# Mutating a minibinder against ADP-heptose--LPS heptosyltransferase 2

The target is ADP-heptose--LPS heptosyltransferase 2 from Burkholderiales.

Target sequence: MPTLPSVSCDPARNCAIYISGGIGDGVLSMVFAQALAEQTGGTVSLLLTQKEPAQELFRSQPYVREVISLRTENGLRGWERISRVRQILADRAFDTLFFFTFRPHVALAARLAGIPRRIGFLRMHQPHFAALLTHRLWVRSKGTPHPDIYTWLPLLYAKAGYQCKPRYPSLVCNDSASSKAIQLCPPHSRTVGFGLNGSRPYKRYGGKAFAEVARILHARDSELRFVLVGGPDVQHIAQEMRASLPESIALLDTTQQVTNICDSHALIAHCSVFVSNDSMGMHIAVAHEIPTIGLFGATPVMRHVPWLHPIESAVKGDMAGIAPETVAEAIWQRLEEASPRALPTHPADRPQTGADNALLLK

Starting binder sequence: SSAARREKVRRQLAAAVKDQFGLSPDAPSTVKAGVDDEGEDYLEARVARPSGDLVVQVNTWDVLDAVADGDWRPALASAR

The two are predicted to dock like this:
Amino acid sequence: MPTLPSVSCDPARNCAIYISGGIGDGVLSMVFAQALAEQTGGTVSLLLTQKEPAQELFRSQPYVREVISLRTENGLRGWERISRVRQILADRAFDTLFFFTFRPHVALAARLAGIPRRIGFLRMHQPHFAALLTHRLWVRSKGTPHPDIYTWLPLLYAKAGYQCKPRYPSLVCNDSASSKAIQLCPPHSRTVGFGLNGSRPYKRYGGKAFAEVARILHARDSELRFVLVGGPDVQHIAQEMRASLPESIALLDTTQQVTNICDSHALIAHCSVFVSNDSMGMHIAVAHEIPTIGLFGATPVMRHVPWLHPIESAVKGDMAGIAPETVAEAIWQRLEEASPRALPTHPADRPQTGADNALLLK
Amino acid sequence: SSAARREKVRRQLAAAVKDQFGLSPDAPSTVKAGVDDEGEDYLEARVARPSGDLVVQVNTWDVLDAVADGDWRPALASAR
Repeated sequence: MPTLPSVSCDPARNCAIYISGGIGDGVLSMVFAQALAEQTGGTVSLLLTQKEPAQELFRSQPYVREVISLRTENGLRGWERISRVRQILADRAFDTLFFFTFRPHVALAARLAGIPRRIGFLRMHQPHFAALLTHRLWVRSKGTPHPDIYTWLPLLYAKAGYQCKPRYPSLVCNDSASSKAIQLCPPHSRTVGFGLNGSRPYKRYGGKAFAEVARILHARDSELRFVLVGGPDVQHIAQEMRASLPESIALLDTTQQVTNICDSHALIAHCSVFVSNDSMGMHIAVAHEIPTIGLFGATPVMRHVPWLHPIESAVKGDMAGIAPETVAEAIWQRLEEASPRALPTHPADRPQTGADNALLLK
Repeated sequence: SSAARREKVRRQLAAAVKDQFGLSPDAPSTVKAGVDDEGEDYLEARVARPSGDLVVQVNTWDVLDAVADGDWRPALASAR
């Protein structure tokens, strides 16, 4: 028996999205933020708790109206914290707040600020928070996988009357970062990027292991270009990789020139294939539809991420259990499968139109 | 009691970390509470191993879900 659709999208709504967690969780969420923005007037606002340097990456996206930091004074708890969040929200006139991460203090603050649509999921062990949301997706605690953003957000969108149509790329590089990336990493048709970052040493594959991967690949095709991506905290890994390889194997080490996450983002976008520890860089590569080899020794493997080809360590909890030969073969297979990517162009070299100028967002 | 419940959860976290990293169930460990730079409560497990202590921080909301689900893998995927 058919039922009539009872919910419609209102493209003029003033929508905000709440996201908590690490920088990688934020990057992972952007494809869904874009999908929501396309149905709500073209942009959404973000309520974020990630560190300030990462907030610029999100602020730079054309589908993002505003980034609002909920990183308030450390130590605020209870009603004081709720009241502070309410004060932040009160000046914005949001009609919809979408919880990609549910936090009851934010949801209560949103209700007290008068936000009429509050959309999120609740675990079955959380029935006492039900009144804080107007649209709820109930997730069973036992026997149900922990919510996977690619699995549960489409269902939540439907519950709230939205379509979930993720589009890639889900990140756009700004012109300044693109110009710097072209300067540091001139266009090249077959570039393998090495993401050296890991939040802790136990999550890092290491310079000697990455060097062995590069050596194997170079033996197959000496025309491959190798680009090292990471910040100042992993320069020693880049140096170790350089020291482990003969000078005949060129490495383009960008770790000394990268000053912010937007620069790293633009460099990753130049790669044909990206290999990375389980970190932010992995998710940035996926956001650009780049075939990505993800290395999972210390963290549980992610299996349902588009363009991500995971390699799990043979030794539980130890990145050293990932054989360089296995990594090199996975990279090689992606290189053989990939169509040549359109090379990045300098913004000044592109034809100028009114539409192009409108796409140059802050 | 609530103290006994908190201690049971901390033992579960320590055991889950040991399992995830292939460490002995008998490896010495401690668990303490803290607040991160984002103002979020976490539990920190510290597990002894020959190469140096392993330190893992799990957000308290992820801990609650792991206990309710009987599955610590998502919480450890998000750990710092």

All structures and changes in binding described here are computed predictions, with no laboratory measurement behind them.

1. What does Q20V, in the binder's first helix, do to the starting design? Result: Predicted binding is weaker, so the starting design remains the current lead. Binder Gln20 rests against the target's Pro300, whereas valine only grazes target Ala298, Lys316 and Gly317. The short, branched side chain probably lacks the reach to sit snugly on these loops.

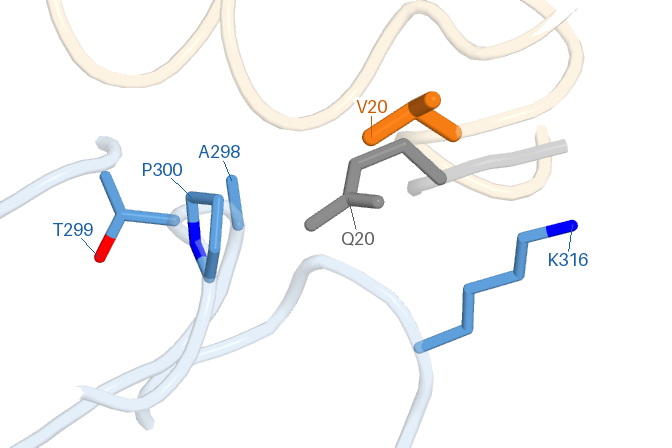
Q20V beside target Ala298, Pro300 and Lys316, with the old side chain in gray, the new one in orange and target residues in blue. In every panel, a dashed line is a polar contact in that particular model; only those that persist from model to model count as bonds in the text.

2. How does the candidate carrying A68T in the second helix fare? Result: Its predicted affinity is much lower, and alanine stays. Both alanine and threonine lie against the target's His125, so the contacts do not explain the drop. One possibility is that a side chain branched at the beta carbon fits this helical position poorly.

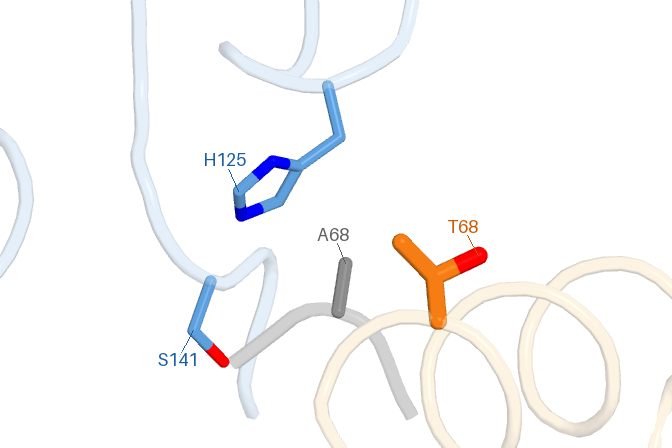
A68T with target His125 and Ser141.

3. E38N exchanges an acid for a shorter, neutral amide in a binder loop. What follows? Result: Predicted binding is stronger, and this candidate becomes the current lead. Like the glutamate, Asn38 touches the target's Thr49, and it adds hydrogen bonds to that residue's backbone and to target Arg71. New bonds need not be the cause, however, since the benefit could come simply from removing a long, charged side chain.

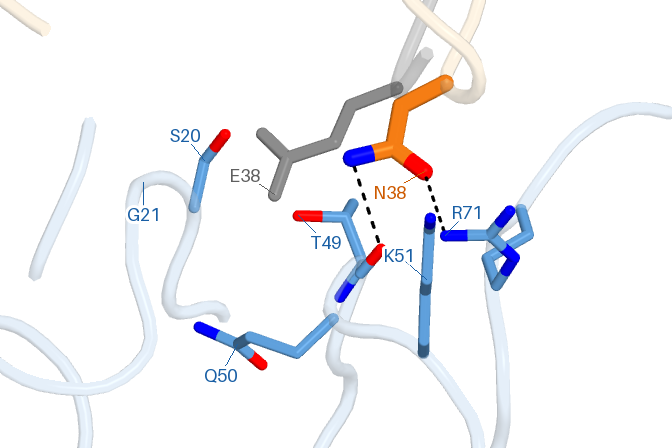
E38N among target Gly21, Thr49, Gln50 and Arg71.

4. What happens when D65N removes a charge from the second helix while keeping the side chain's size? Result: Predicted affinity is higher, and the mutation joins E38N in the current lead. Binder Asn65 gives up the aspartate's salt bridge to target Arg123 but still lies against it, keeps a hydrogen bond to target His125 and adds one to target Gln126. An amide both donates and accepts hydrogen bonds, which may suit this polar patch. Changes elsewhere could also contribute: binder Trp61 now contacts target Phe102 and bonds to its backbone, and binder Asp71 bonds to target Ser141, although binder Asn38 loses its bond to target Thr49.

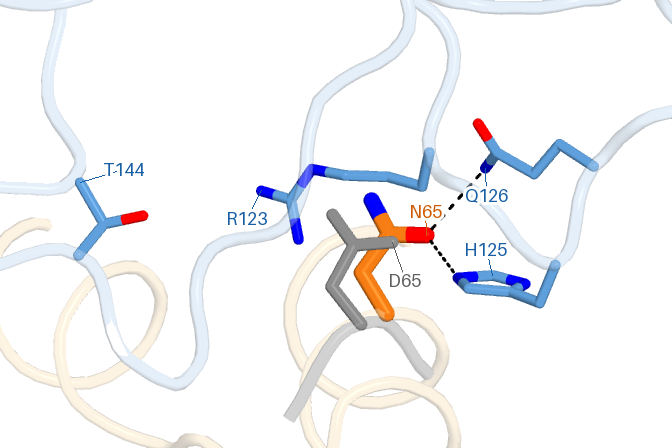
D65N with target Arg123, His125 and Gln126.

5. How does the design respond to S78R in its third helix? Result: The candidate is predicted to bind more weakly and is set aside. Binder Ser78 has no lasting contact with the target, while arginine reaches the target's Asp25. Meanwhile binder Arg73 moves onto target Pro300, giving up target Pro147 and a bond to the backbone of target Ser141, and binder Asp71 leaves target Lys142. The new contact seems to be worth less than those it disturbs.

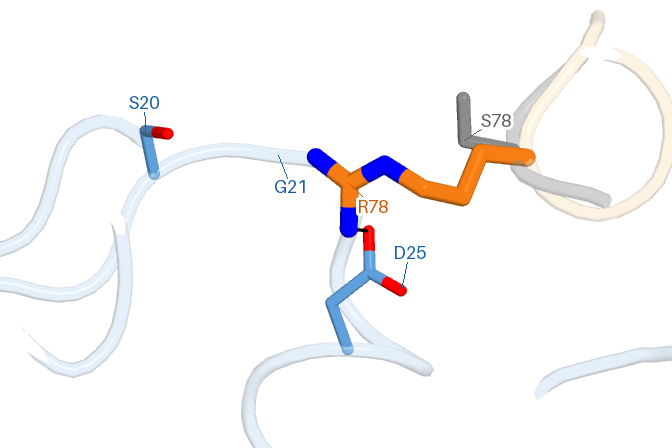
S78R near target Ser20, Gly21 and Asp25.

6. L76V puts a smaller hydrophobic residue in the third helix. What is the effect? Result: Predicted affinity falls sharply, so the current lead keeps leucine. Binder Leu76 leans on the target's Pro300, but valine finds no stable partner. Binder Asp71 also loses its hold on target Ser141 and Lys142. Hydrophobicity alone appears insufficient here, and leucine's extra reach is probably needed to meet the proline ring.

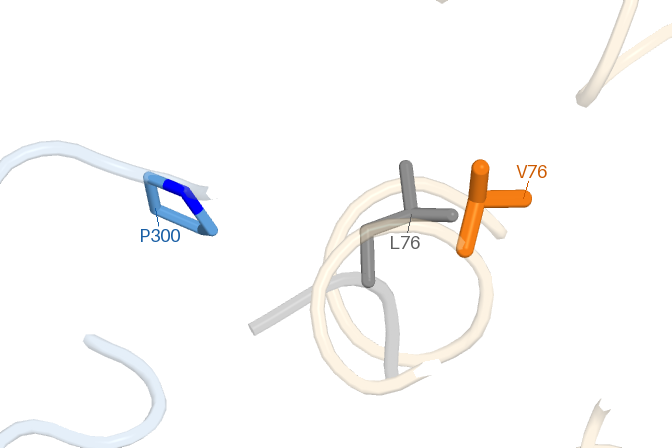
L76V with target Pro300.

7. What comes of F21Y, which adds a hydroxyl to an aromatic ring in the first helix? Result: Predicted binding is far weaker, and phenylalanine is retained. Tyrosine keeps the ring's contacts with target Tyr202, Ala298 and Gly317 and adds a hydrogen bond to the Ala298 backbone. The backbone of binder Arg80 gains a bond to target Arg200, but binder Asp71 separates from target Ser141 and Lys142. Making room for the hydroxyl may nudge the binder enough to cost it contacts elsewhere.

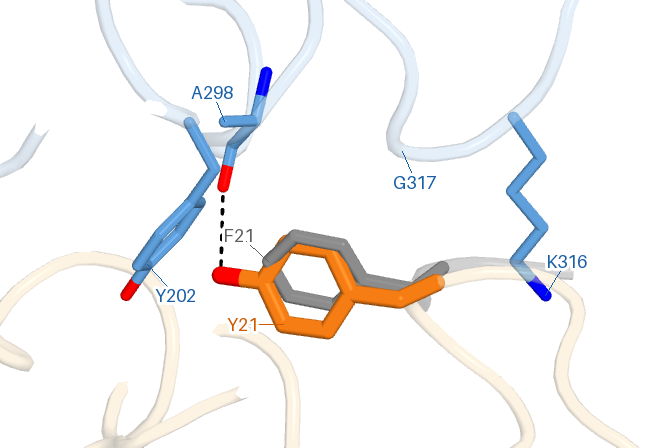
F21Y among target Tyr202, Ala298, Lys316 and Gly317.

8. How does E40H, in the binder's second strand, compare with the current lead? Result: It has much lower predicted affinity and is dropped. Binder Glu40 forms a salt bridge with the target's Arg103, while histidine settles against target Thr49 instead. Binder Asp19 loses its backbone bond to target Lys316 and binder Asp71 lets go of target Ser141, though binder Arg80 gains a backbone bond to target Arg200. A mostly neutral ring is probably a poor substitute for an acid facing arginine.

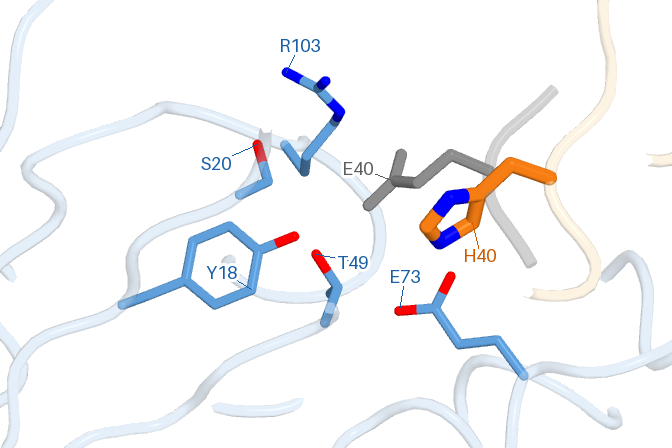
E40H with target Ser20, Thr49 and Arg103.

9. What if E40A trims the same side chain to a methyl group? Result: Binding is again predicted to be far weaker, and Glu40 stays. The salt bridge to target Arg103 disappears, and alanine makes no lasting contact in its place. Binder Asn38 also comes away from target Thr49, and binder Asp71 from target Ser141. Since a ring and a small residue both fare badly, the missing negative charge is the likely common cause.

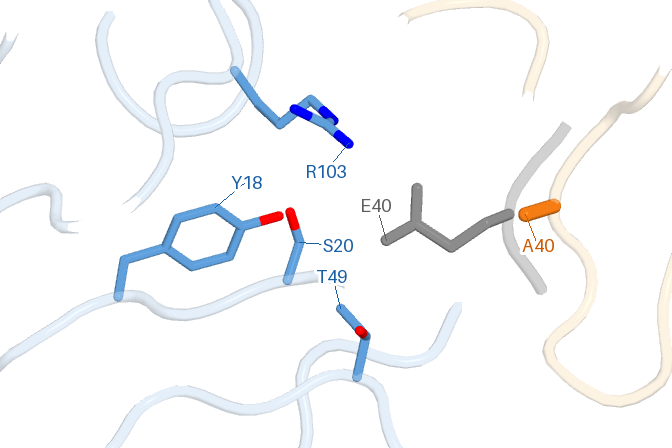
E40A near target Tyr18, Ser20, Thr49 and Arg103.

10. D69E lengthens an acidic side chain in the second helix by one carbon. How does this candidate do? Result: Predicted binding is stronger, and the current lead now carries E38N, D65N and D69E. Glutamate preserves the aspartate's salt bridge to target Arg123 and its hydrogen bond to target Ser141. It no longer hydrogen-bonds to target His125, but lies along both that residue and Arg123, while binder Pro74 gains contact with target Ser141. The extra carbon plausibly improves packing without sacrificing the charge pair.

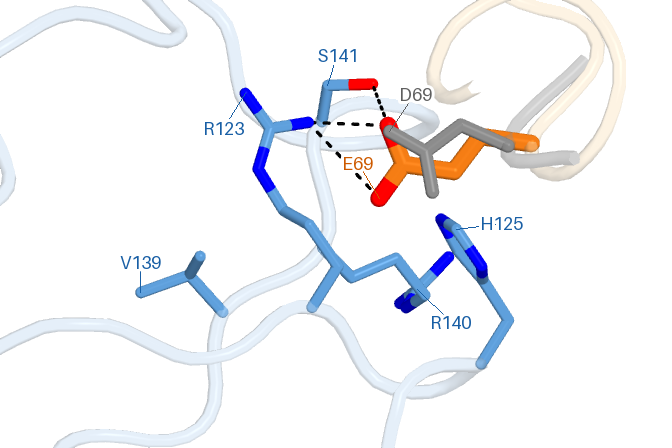
D69E with target Arg123, His125 and Ser141.

11. What does S78R do in this updated background? Result: Predicted affinity is lower than that of the current lead, which keeps serine. Where serine has no steady partner, arginine now sits close to the target's Arg123, and the two positive charges probably repel. Binder Asn38 gains a hydrogen bond to target Arg71, apparently without compensating. Arginine at position 78 is thus disfavored in two different placements.

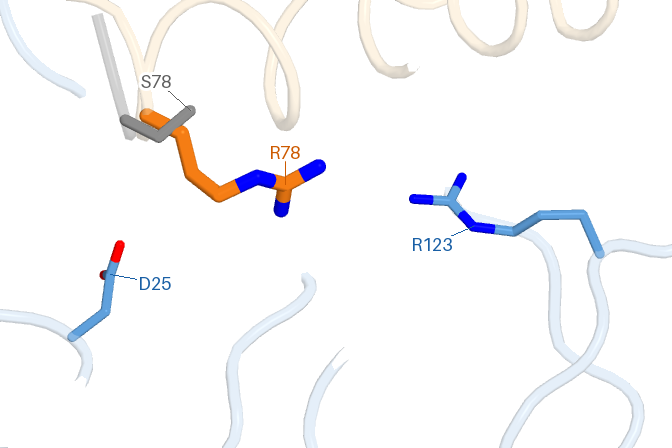
S78R with target Asp25 and Arg123.

12. What is the outcome of reversing a charge in the third helix with R73D? Result: Predicted binding weakens, and the mutation is left behind. Binder Arg73 hydrogen-bonds to the backbone of target Ser141, Thr144 and Pro145 and rests on target Pro147. Aspartate trades all of this for contact with target Pro300. Elsewhere, binder Ala77 meets target His146, while binder Asn38 and Arg80 lose their bonds to target Gly21 and Tyr202, respectively. Arginine's length and hydrogen-bond donors probably suit the backbone carbonyls of this target loop as a short acid cannot.

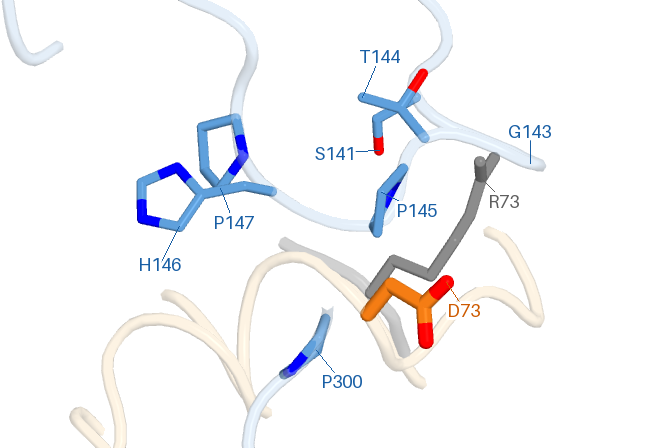
R73D with target Ser141, Thr144, Pro145, Pro147 and Pro300.

13. E69N places a shorter, neutral amide in the second helix. How does the prediction respond? Result: Computed affinity is much lower, so Glu69 remains. Asparagine still hydrogen-bonds to target Ser141, but loses the salt bridge to target Arg123 and the packing against it and target His125. Binder Asp71 detaches from target Ser141, and binder Asn38 swaps its bond to target Gly21 for one to target Arg71. Both acids tried at position 69 form the salt bridge, which suggests that charge is the main requirement and length a refinement.

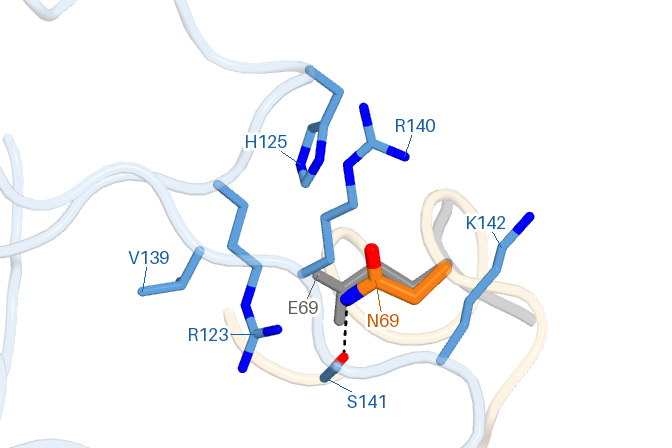
E69N beside target Arg123, His125, Ser141 and Lys142.

14. What happens when E40D shortens the acid in the second strand? Result: Predicted affinity is about the same, and the current lead keeps Glu40. Glutamate hydrogen-bonds to target Ser20 and pairs with target Arg103, whereas aspartate pairs with target Arg81. The neighboring binder loop rearranges its contacts, and binder Arg80 loses its backbone bond to target Tyr202. Taken with the histidine and alanine candidates, this suggests that position 40 needs a negative charge and that either target arginine can serve as its partner.

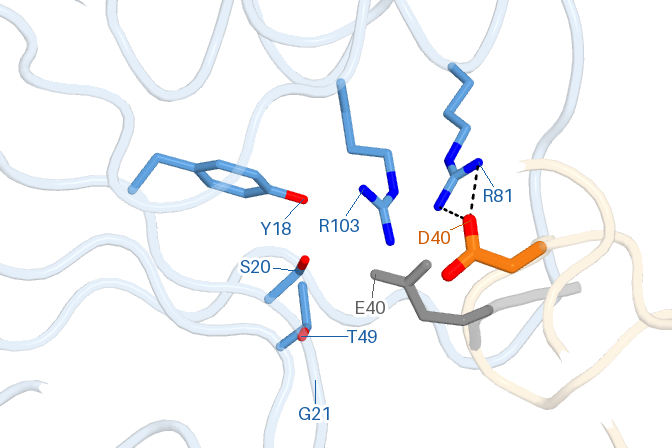
E40D with target Ser20, Arg81 and Arg103.

15. How does the binder fare when N38A removes the amide from its loop? Result: Predicted binding is essentially unchanged, and Asn38 is kept. In the current lead, asparagine bonds to the backbone of target Gly21 and touches target Thr49 and Gln50. Alanine instead meets target Arg71, which also gains a salt bridge with binder Asp37. These contacts may offset the lost ones, or the earlier benefit of E38N may owe more to removing glutamate than to adding asparagine.

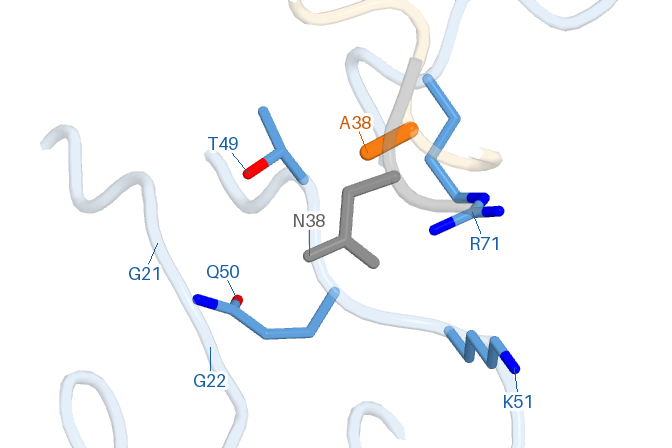
N38A among target Gly21, Thr49, Gln50 and Arg71.

16. L76N gives the third helix a polar residue roughly similar to leucine in shape. What follows? Result: Predicted binding is much weaker, and leucine stays. Asparagine loses the contact with target Pro300 and finds no steady replacement. The binder shifts on the target, and its Asp71 loses hydrogen bonds to target Ser141 and Lys142. Together with L76V, this suggests that the position needs both reach and a nonpolar surface.

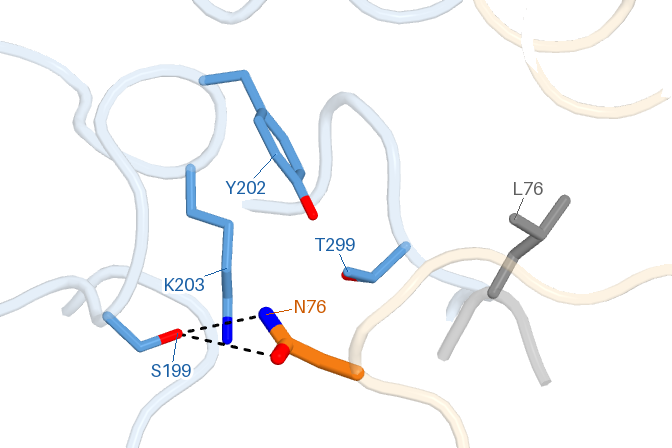
L76N, with the old binder laid onto the new pose, near target Ser199, Tyr202, Lys203 and Thr299.

The best design overall is candidate 10, which combines E38N, D65N and D69E. Its predicted binding is far stronger than that of the starting design, and its interface is modelled with confidence.

Final binder sequence: SSAARREKVRRQLAAAVKDQFGLSPDAPSTVKAGVDDNGEDYLEARVARPSGDLVVQVNTWDVLNAVAEGDWRPALASAR

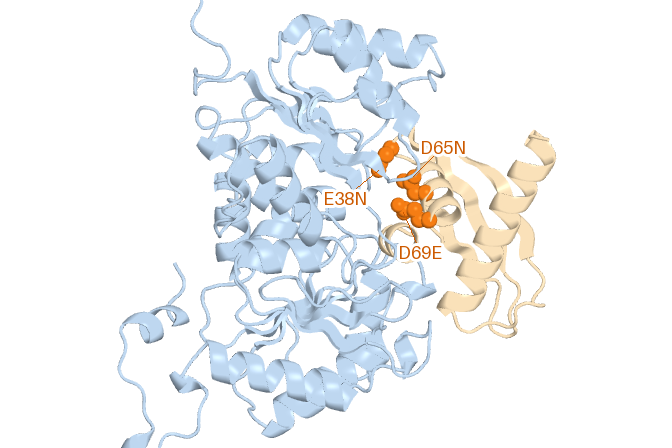
The whole final complex, with the target in pale blue, the binder in pale orange and the side chains that differ from the start as orange spheres.

For this target, the predictions favor acids at two binder positions facing its arginines. Position 40 takes glutamate or aspartate, pairing with target Arg103 or Arg81, and position 69 does best with glutamate against target Arg123. Negative charge is not preferred everywhere: asparagine outperforms aspartate at binder position 65, beside target His125 and Gln126, and at position 38 asparagine improves on glutamate, with alanine doing about as well as asparagine.

The favored nonpolar contacts are binder Phe21 against target Tyr202 and Ala298, binder Leu76 against target Pro300, and the binder's small Ala68 against target His125. Binder Trp61 lies across target Phe102, Arg103, Pro104 and Phe129, though no candidate tests it. Among polar residues, binder Gln20 is preferred beside target Ala298, and binder Arg73 along the target loop from Ser141 to Pro147. Binder Asp71 holds the same loop, and its contacts are lost in most of the largest predicted declines, so they seem worth preserving.

The predictions argue against neutral residues at binder positions 40 and 69, beta-branched residues at 20, 68 and 76, asparagine at 76, tyrosine at 21, aspartate at 73 and arginine at 78. They also suggest judging each new contact by what happens across the rest of the interface.